User: The target is small archaeal modifier protein 2 from Methanomicrobiaceae.

Target sequence: MPQLLLHFVKEGEIVETDYEEGDAYQDVLLRLCVIPDTVILLRDGRSIPEDAPVEGDVITVMATASRG

Starting binder: DNEDFEEAKKFFKSERQFNFLFKLVVKLFLLIREIKKLEKEIEKEPDEELEEYVEEAKEFVANQFAMIYEEVGEKPFNMLLELYFKYIAPLLQ

Predicted structure:
Amino acid sequence: MPQLLLHFVKEGEIVETDYEEGDAYQDVLLRLCVIPDTVILLRDGRSIPEDAPVEGDVITVMATASRG
Amino acid sequence: DNEDFEEAKKFFKSERQFNFLFKLVVKLFLLIREIKKLEKEIEKEPDEELEEYVEEAKEFVANQFAMIYEEVGEKPFNMLLELYFKYIAPLLQ
């Protein structure tokens, strides 16, 4: 069963979450209460668009502002 | 309004590439502002884990700007910066 791993760099946390066929990364982020415009997503060190389809890989999440 | 943005788009592979990279540049500058905020907080109250994050974030920002430059070249890169400083930076104070 494929799952998405999100590494939140500032928090040092890895969040494992399921996704549905057809989801974009922004859809998963919104379900986790993360505003897509407030983060930079990376795959293998390269920034990727939030509207890209989820591929069940490891994505690094760099926040652009403090959340709290 | 749009005139500067439409002119800049002509120097990129596509409107989609321009929109993605400009959004990334904006986000990188927002992260720079966050880094500066965190450095001031560290001056008030030292925090080793936060210091390590700040150094990692600085390297990340530098690497991402370098990757954009390598992808589009000097002139399109400078156009992205000029648009940010003309239209976005004044809104952030």
């Amino acid at each position: 069963m494929p799952q998405l791993l999100l590494h939140f760099v500032k928090e040092g946390e890895i969040v494992e979450t399921d996704y549905e066929e057809g989801d974009a990364y922004q859809d998963v982020l919104l379900r986790l209460c993360v505003i897509p415009d407030t983060v930079i997503l990376l795959r293998d060190g390269r920034s990727i668009p939030e509207d890209a389809p989820v591929e069940g890989d490891v994505i690094t999440v760099m926040a652009t502002a403090s959340r709290g | 309004d749009n005139e500067d943005f439409e002119e800049a788009k002509k120097f990129f592979k596509s409107e989609r590439q321009f929109n993605f990279l400009f959004k990334l540049v904006v986000k990188l500058f927002l992260l720079i502002r966050e880094i500066k905020k965190l450095e001031k907080e560290i001056e008030k109250e030292p925090d080793e884990e936060l210091e390590e994050y700040v150094e990692e974030a600085k390297e990340f920002v530098a690497n991402q700007f370098a990757m954009i430059y390598e992808e589009v070249g000097e002139k399109p890169f400078n156009m992205l910066l000029e648009l940010y400083f003309k239209y976005i930076a004044p809104l952030l104070q």

Advisor: All structures and binding effects here are computed predictions, not experimental measurements.

User: What happens on changing the binder's phenylalanine 20 to leucine, leucine 31 to alanine and glutamate 34 to glycine?

Advisor: All sit in helix 2. Phe20 rests on the target's Ser47, Ile48 and Pro49, and Leu31 on Thr64, while Glu34 pairs with Lys10 and hydrogen-bonds to Ser66. The design ranks far worse than the start, our template. Leu20 keeps only Pro49, and Ala31 and Gly34 hardly reach the target, so lost packing and polar bonds probably both matter.

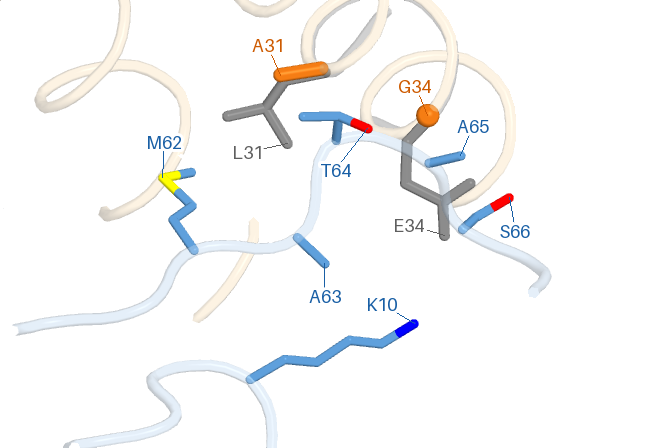
Glutamate 34 to glycine and leucine 31 to alanine near the target's Lys10, Thr64 and Ser66, with old side chains gray, new ones orange and target residues blue. Each close-up shows one of several predicted models, with close polar atoms joined by dashes; the text goes by what most predictions agree on, which may be fewer bonds.

User: What about lysine 23 to aspartate, leucine 28 to phenylalanine and glutamate 34 to lysine?

Advisor: Lys23 pairs with the target's Asp37 and Glu50, Leu28 touches Ile40, and Glu34 pairs with Lys10. Predicted binding is much weaker, and no reliable pose emerges. The charge reversals plausibly turn attraction into repulsion.

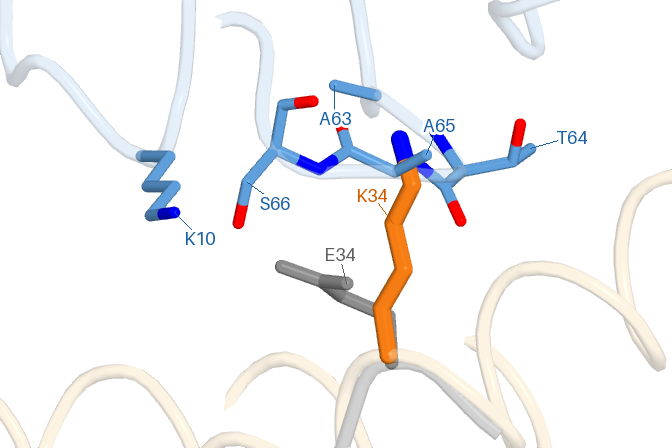
Glutamate 34 to lysine, overlaid on the template's pose, near the target's Lys10 and Ser66.

User: And leucine 24 to methionine with glutamate 71 to arginine?

Advisor: Leu24 contacts the target's Ile40 and Ser47; Glu71, in helix 3, forms a salt bridge with its Arg46. This pair is predicted to impair binding greatly. Met24 keeps its contacts, making repulsion between Arg71 and the target's Arg46 the likelier cause.

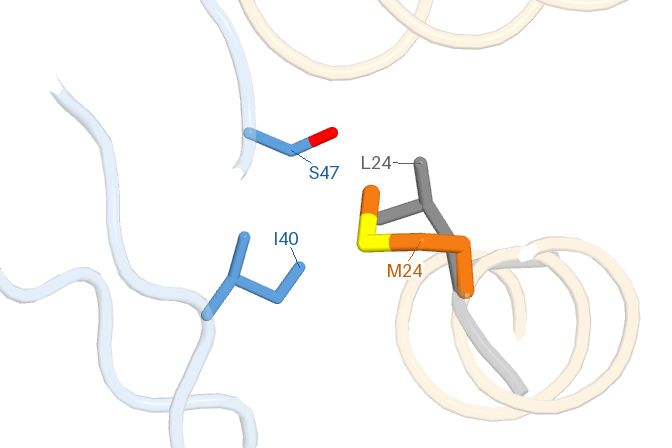
Leucine 24 to methionine beside the target's Ile40 and Ser47.

User: How do leucine 38 to phenylalanine and tyrosine 53 to serine fare?

Advisor: Leu38 grazes the target's Lys10 and Ser66, and Tyr53, in helix 3, lies against Val9 and Lys10. The design ranks much worse. Phe38 reaches the target's Ser66, but Ser53 has no lasting contact and Glu34 loses its salt bridge. The tyrosine ring may support this whole corner.

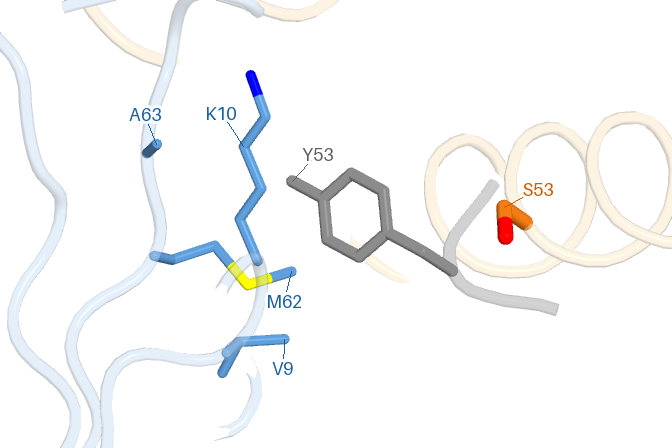
Tyrosine 53 to serine near the target's Val9 and Lys10.

User: Suppose we change phenylalanine 20 to isoleucine, leucine 24 to tryptophan and phenylalanine 60 to leucine?

Advisor: Phe20 covers the target's Ser47 to Pro49, Leu24 meets Ile40 and Ser47, and Phe60 covers Ile40, Leu42 and Met62. This is expected to be a weaker binder. Ile20 retains only the target's Pro49, Trp24 takes over the ring's former patch, and Leu60 keeps Leu42 and Met62. Tryptophan may compensate only partly.

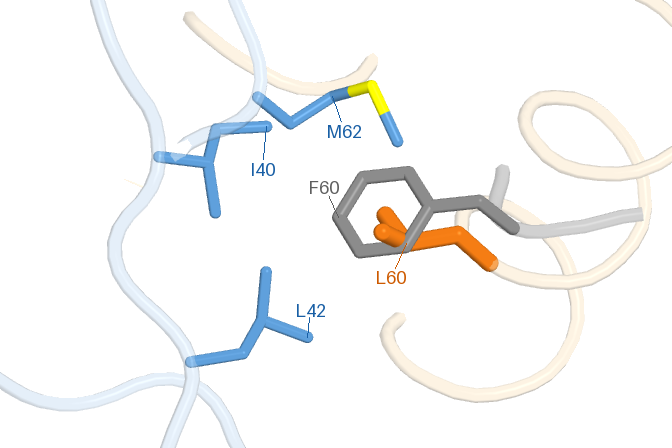
Phenylalanine 60 to leucine beside the target's Ile40, Leu42 and Met62.

User: What about leucine 38 to glutamate, phenylalanine 60 to valine and glutamine 64 to asparagine?

Advisor: Leu38 skims the target's Lys10, Phe60 lies on Ile40, Leu42 and Met62, and Gln64 hydrogen-bonds to Gly45 and Ser47. The design is predicted to bind better and becomes the template. Glu38 forms a salt bridge with the target's Lys10, Val60 keeps Leu42 and Met62, and Asn64 bonds to the Gly45 and Ser47 backbone.

The binder's Leu31 and Tyr53 now reach the target's Met62, and Tyr53 bonds to Ala63's backbone, though Leu24 and Leu28 lose their packing on Ile40. Smaller side chains may let the helices settle differently, but no single substitution can be credited.

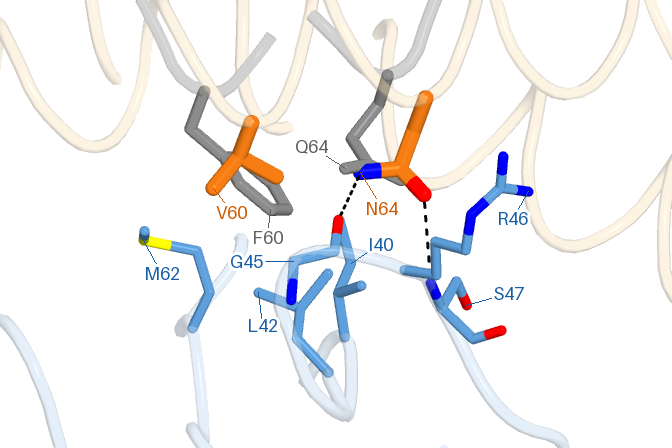
Glutamine 64 to asparagine and phenylalanine 60 to valine near the target's Leu42, Gly45, Ser47 and Met62.

User: And arginine 16 to lysine with leucine 31 to threonine?

Advisor: Arg16 pairs with the target's Asp51, and Leu31 touches Met62. Predicted binding is far weaker. Lys16 holds no stable contact, and both Thr31 and Tyr53 lose the target's Met62. Arginine's reach and leucine's nonpolar bulk may both count.

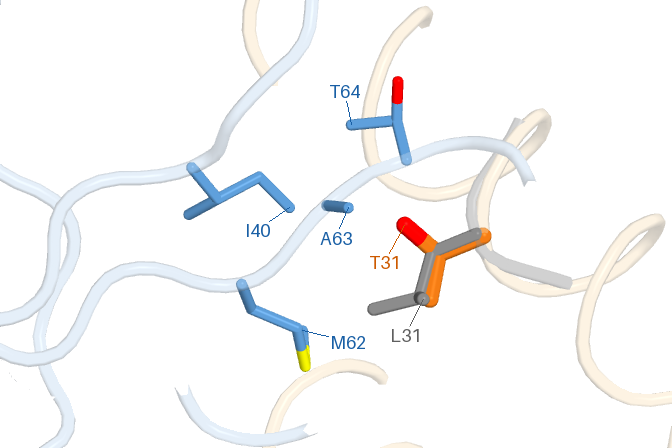
Leucine 31 to threonine near the target's Ile40, Met62 and Thr64.

User: What follows from phenylalanine 20 to tyrosine, leucine 24 to glutamine and glutamate 34 to isoleucine?

Advisor: Phe20 and Leu24 meet the target's Ser47 loop, while Glu34 holds its Lys10 and Ser66. The design ranks far worse. Tyr20 and Gln24 add hydrogen bonds to that loop, but Ile34 only packs, and Tyr53 loses the target's Met62 and Ala63. Those losses seem to outweigh the gains.

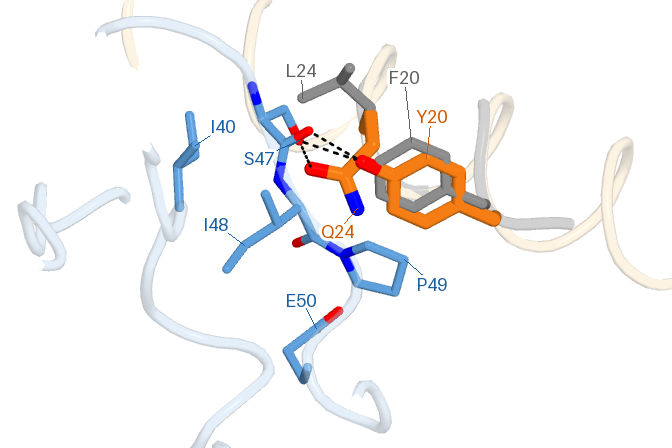
Phenylalanine 20 to tyrosine and leucine 24 to glutamine beside the target's Ser47, Ile48 and Pro49.

User: What if phenylalanine 20 to tyrosine accompanies glutamate 34 to histidine?

Advisor: The old residues meet the target's Ser47 loop and its Lys10 and Ser66, respectively. Predicted binding is about unchanged, and the template stays. Tyr20 preserves the packing and bonds to the target's Ser47, while His34 hydrogen-bonds to Lys10. This suggests tyrosine alone does not explain the previous drop.

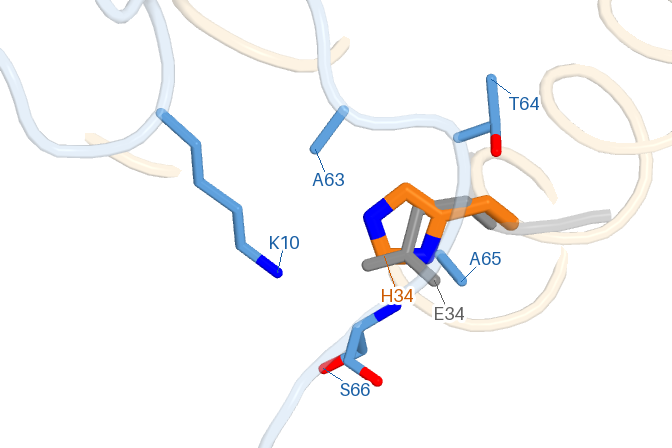
Glutamate 34 to histidine near the target's Lys10, Ala65 and Ser66.

User: How about lysine 27 to leucine, leucine 30 to tyrosine and glutamate 56 to aspartate?

Advisor: Lys27 bonds to the target's Pro36 and Val39 backbone, pairs with Glu50 and packs against Ile40 and Thr64, among others. Leu30 brushes the target's Thr64; Glu56 touches Val9. The design is expected to be a much weaker binder. Tyr30 rests on the target's Thr64 and Asp56 scarcely reaches Val9. Leu27 keeps some packing but no polar bonds, probably the main loss.

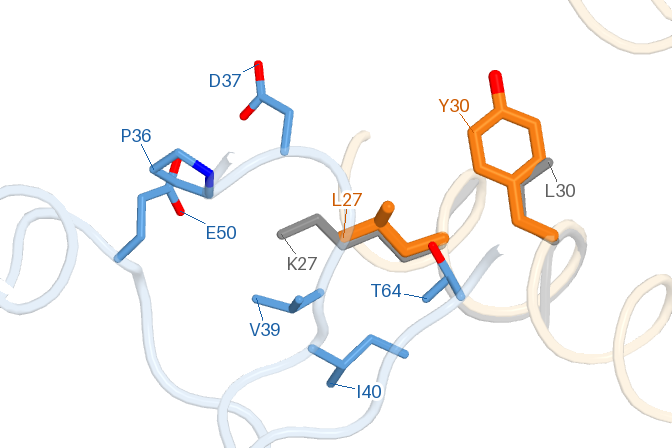
Lysine 27 to leucine and leucine 30 to tyrosine near the target's Pro36, Val39, Glu50 and Thr64.

User: And phenylalanine 20 to tryptophan with leucine 28 to methionine?

Advisor: Phe20 covers the target's Ser47 to Pro49; Leu28 just grazes Ile40. The pair ranks much worse. Trp20 covers the same residues and Met28 meets the target's Ile40, but Tyr53 and Asn64 lose bonds to Ala63 and Gly45. Added bulk may shift the binder.

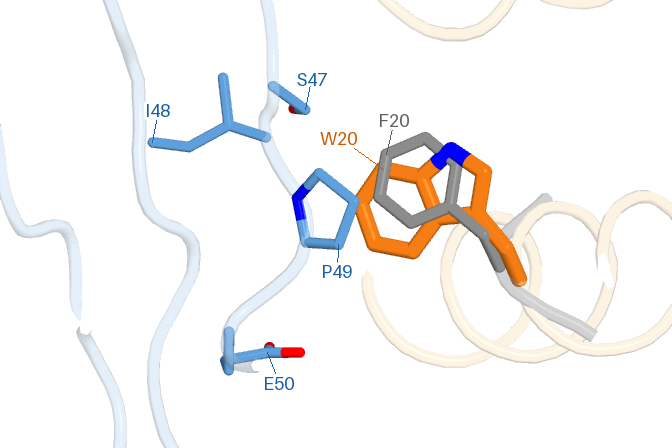
Phenylalanine 20 to tryptophan against the target's Ser47, Ile48 and Pro49.

User: What about lysine 27 to tyrosine and tyrosine 53 to leucine?

Advisor: Lys27 bonds to the target's backbone and Glu50, while Tyr53 spans its Val9, Lys10, Met62 and Ala63. The design is predicted to bind far worse. Its pose is too uncertain to read, but removing both well-connected residues is a plausible cause.

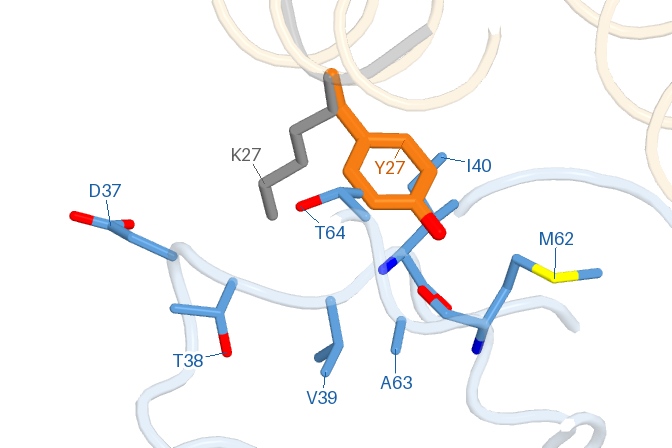
Lysine 27 to tyrosine, overlaid on the template's pose, near the target's Asp37, Val39 and Ile40.

User: How do leucine 30 to valine and methionine 67 to glutamate compare?

Advisor: Leu30 brushes the target's Thr64, and Met67, in helix 3, lies along Arg46. Predicted binding is weaker. Val30 contacts the target's Thr64 and Glu67 gains a salt bridge with Arg46, so the contacts do not explain the decline.

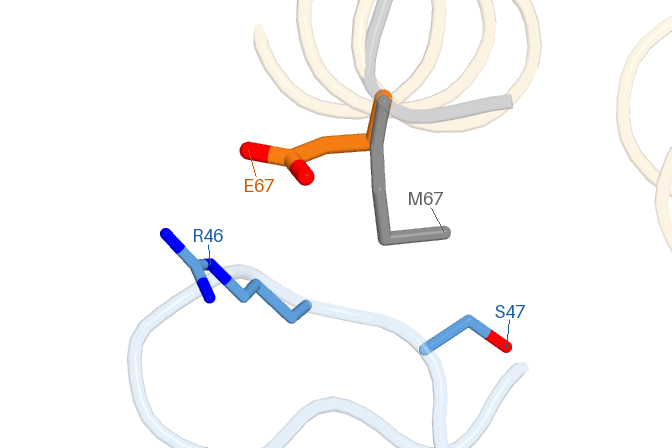
Methionine 67 to glutamate beside the target's Arg46.

User: And phenylalanine 20 to methionine with glutamate 34 to glutamine?

Advisor: Phe20 covers the target's Ser47 to Pro49; Glu34 holds Lys10 and Ser66. The design ranks worse. Met20 retains only the target's Pro49, and Gln34 bonds to Ser66 but loses Lys10. Either loss could be responsible.

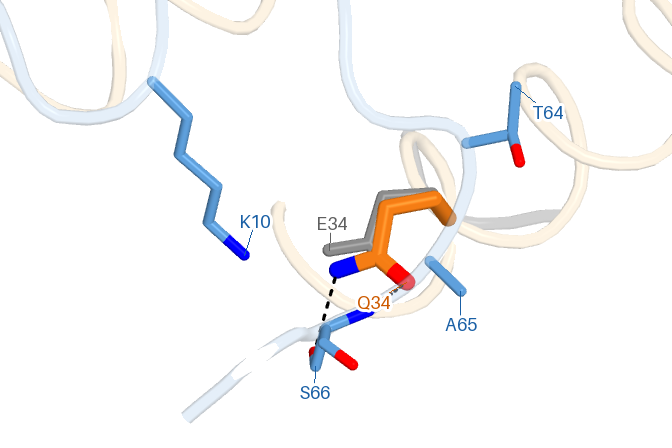
Glutamate 34 to glutamine near the target's Lys10 and Ser66.

User: What about phenylalanine 20 to serine and alanine 57 to threonine?

Advisor: Phe20 lies on the target's Ser47 loop, and Ala57 on its Met62. These substitutions are predicted to impair binding severely. Ser20 hardly reaches the loop. Thr57 keeps the target's Met62 but may crowd Tyr53 and Glu56, which both lose contacts.

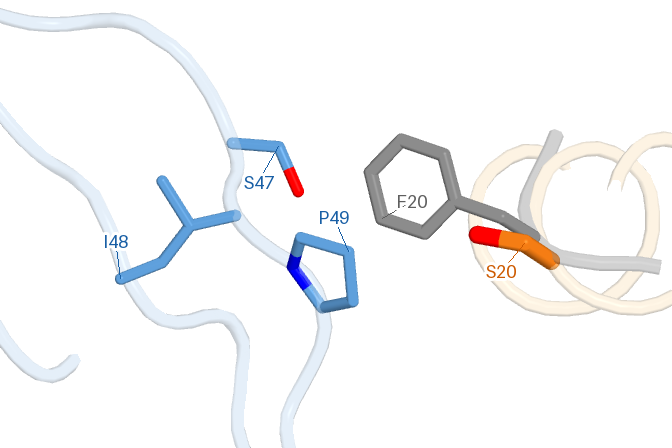
Phenylalanine 20 to serine near the target's Ser47, Ile48 and Pro49.

User: Suppose we change lysine 23 to arginine, leucine 24 to alanine and leucine 30 to phenylalanine?

Advisor: Lys23 pairs with the target's Asp37, Leu24 touches Ser47, and Leu30 skims Thr64. A weaker binder is expected. Arg23 adds a bridge to the target's Glu50 and Phe30 gains nothing, while Ala24 nearly loses Ser47 and Ala57 leaves Met62. Lost packing may outweigh the extra bridge.

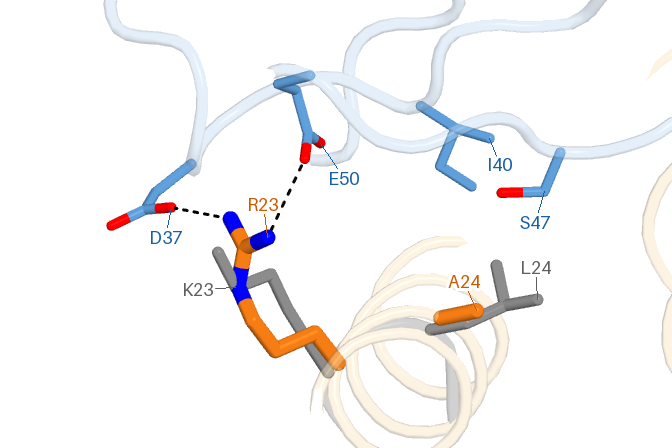
Lysine 23 to arginine and leucine 24 to alanine near the target's Asp37, Ser47 and Glu50.

User: And arginine 16 to lysine, glutamate 56 to methionine and methionine 67 to lysine?

Advisor: The old residues meet the target's Asp51, Val9 and Arg46, respectively. The design ranks worse. Met56 adds contact with the target's Met62 and Glu71 pairs with Arg46, but Lys16 again loses its bridge and Lys67 brings positive charge beside that arginine, both probably costly.

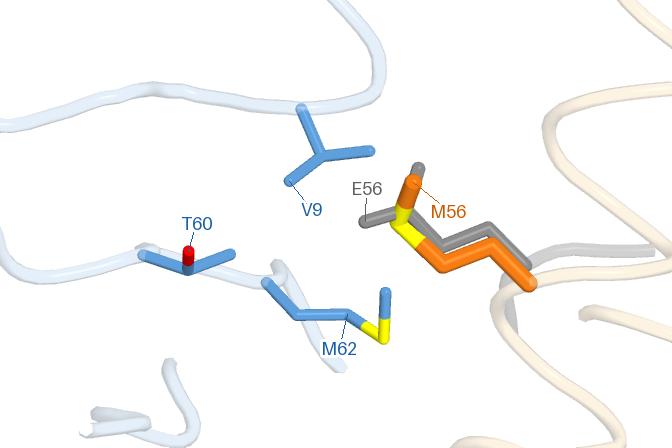
Glutamate 56 to methionine near the target's Val9 and Met62.

User: What about aspartate 1 to serine and methionine 67 to phenylalanine?

Advisor: Asp1, in a loop, has no stable target contact; Met67 lies along the target's Arg46. Predicted binding is stronger, making this the template. Ser1 also stays clear, while Phe67 rests on the target's Arg46. An aromatic face suits arginine's flat, charged tip, a likely explanation, although neither substitution appears alone.

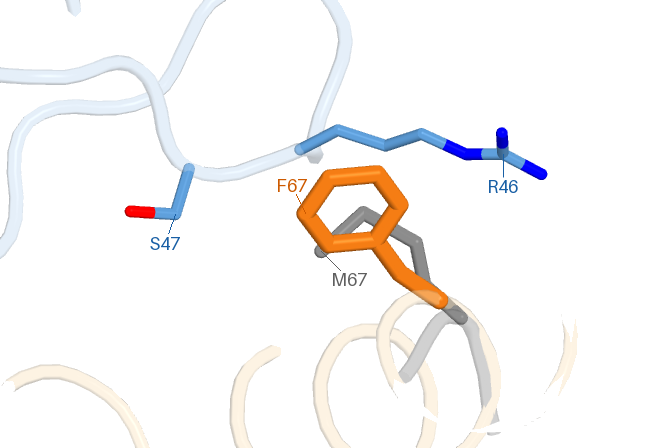
Methionine 67 to phenylalanine beside the target's Arg46 and Ser47.

User: Which design is best overall?

Advisor: This latest template, which ranks far better than the start and has a confidently predicted interface. It carries Ser1, Glu38, Val60, Asn64 and Phe67.

Final binder: SNEDFEEAKKFFKSERQFNFLFKLVVKLFLLIREIKKEEKEIEKEPDEELEEYVEEAKEVVANNFAFIYEEVGEKPFNMLLELYFKYIAPLLQ

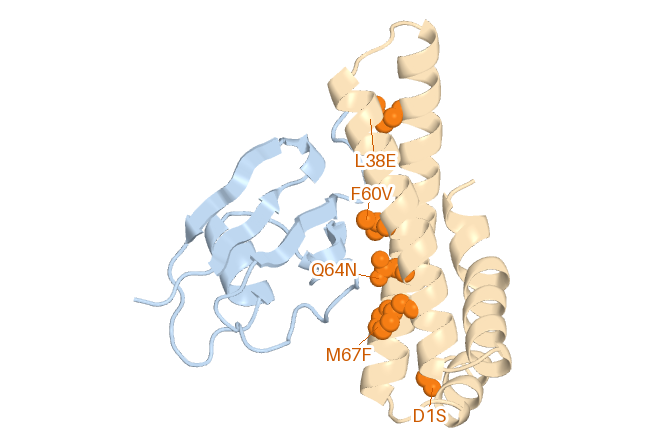
The final complex, with the target pale blue, the binder pale orange and side chains differing from the start as orange spheres.

User: What does this target want from a binder?

Advisor: Substitutions come in groups, so individual preferences are inferences. In binder helix 2, the predictions favor Arg16, Lys23 and especially Lys27 facing the target's Asp51, Asp37 and Glu50, with Lys27 also bonding to backbone. They favor phenylalanine or tyrosine at 20 and leucine at 24 against the target's Ser47 loop, Leu31 against its Met62, and glutamates at 34 and 38 beside its Lys10, with histidine apparently tolerated at 34.

In helix 3, they favor Tyr53 with compact Ala57 and Val60 around the target's Met62, Asn64 for backbone hydrogen bonds, and Phe67 against the target's Arg46.

They disfavor like charges facing the target's Lys10, Asp37 or Arg46, nonaromatic residues or tryptophan at binder position 20, and replacing Lys27 or Tyr53. An extra salt bridge does not guarantee stronger predicted binding.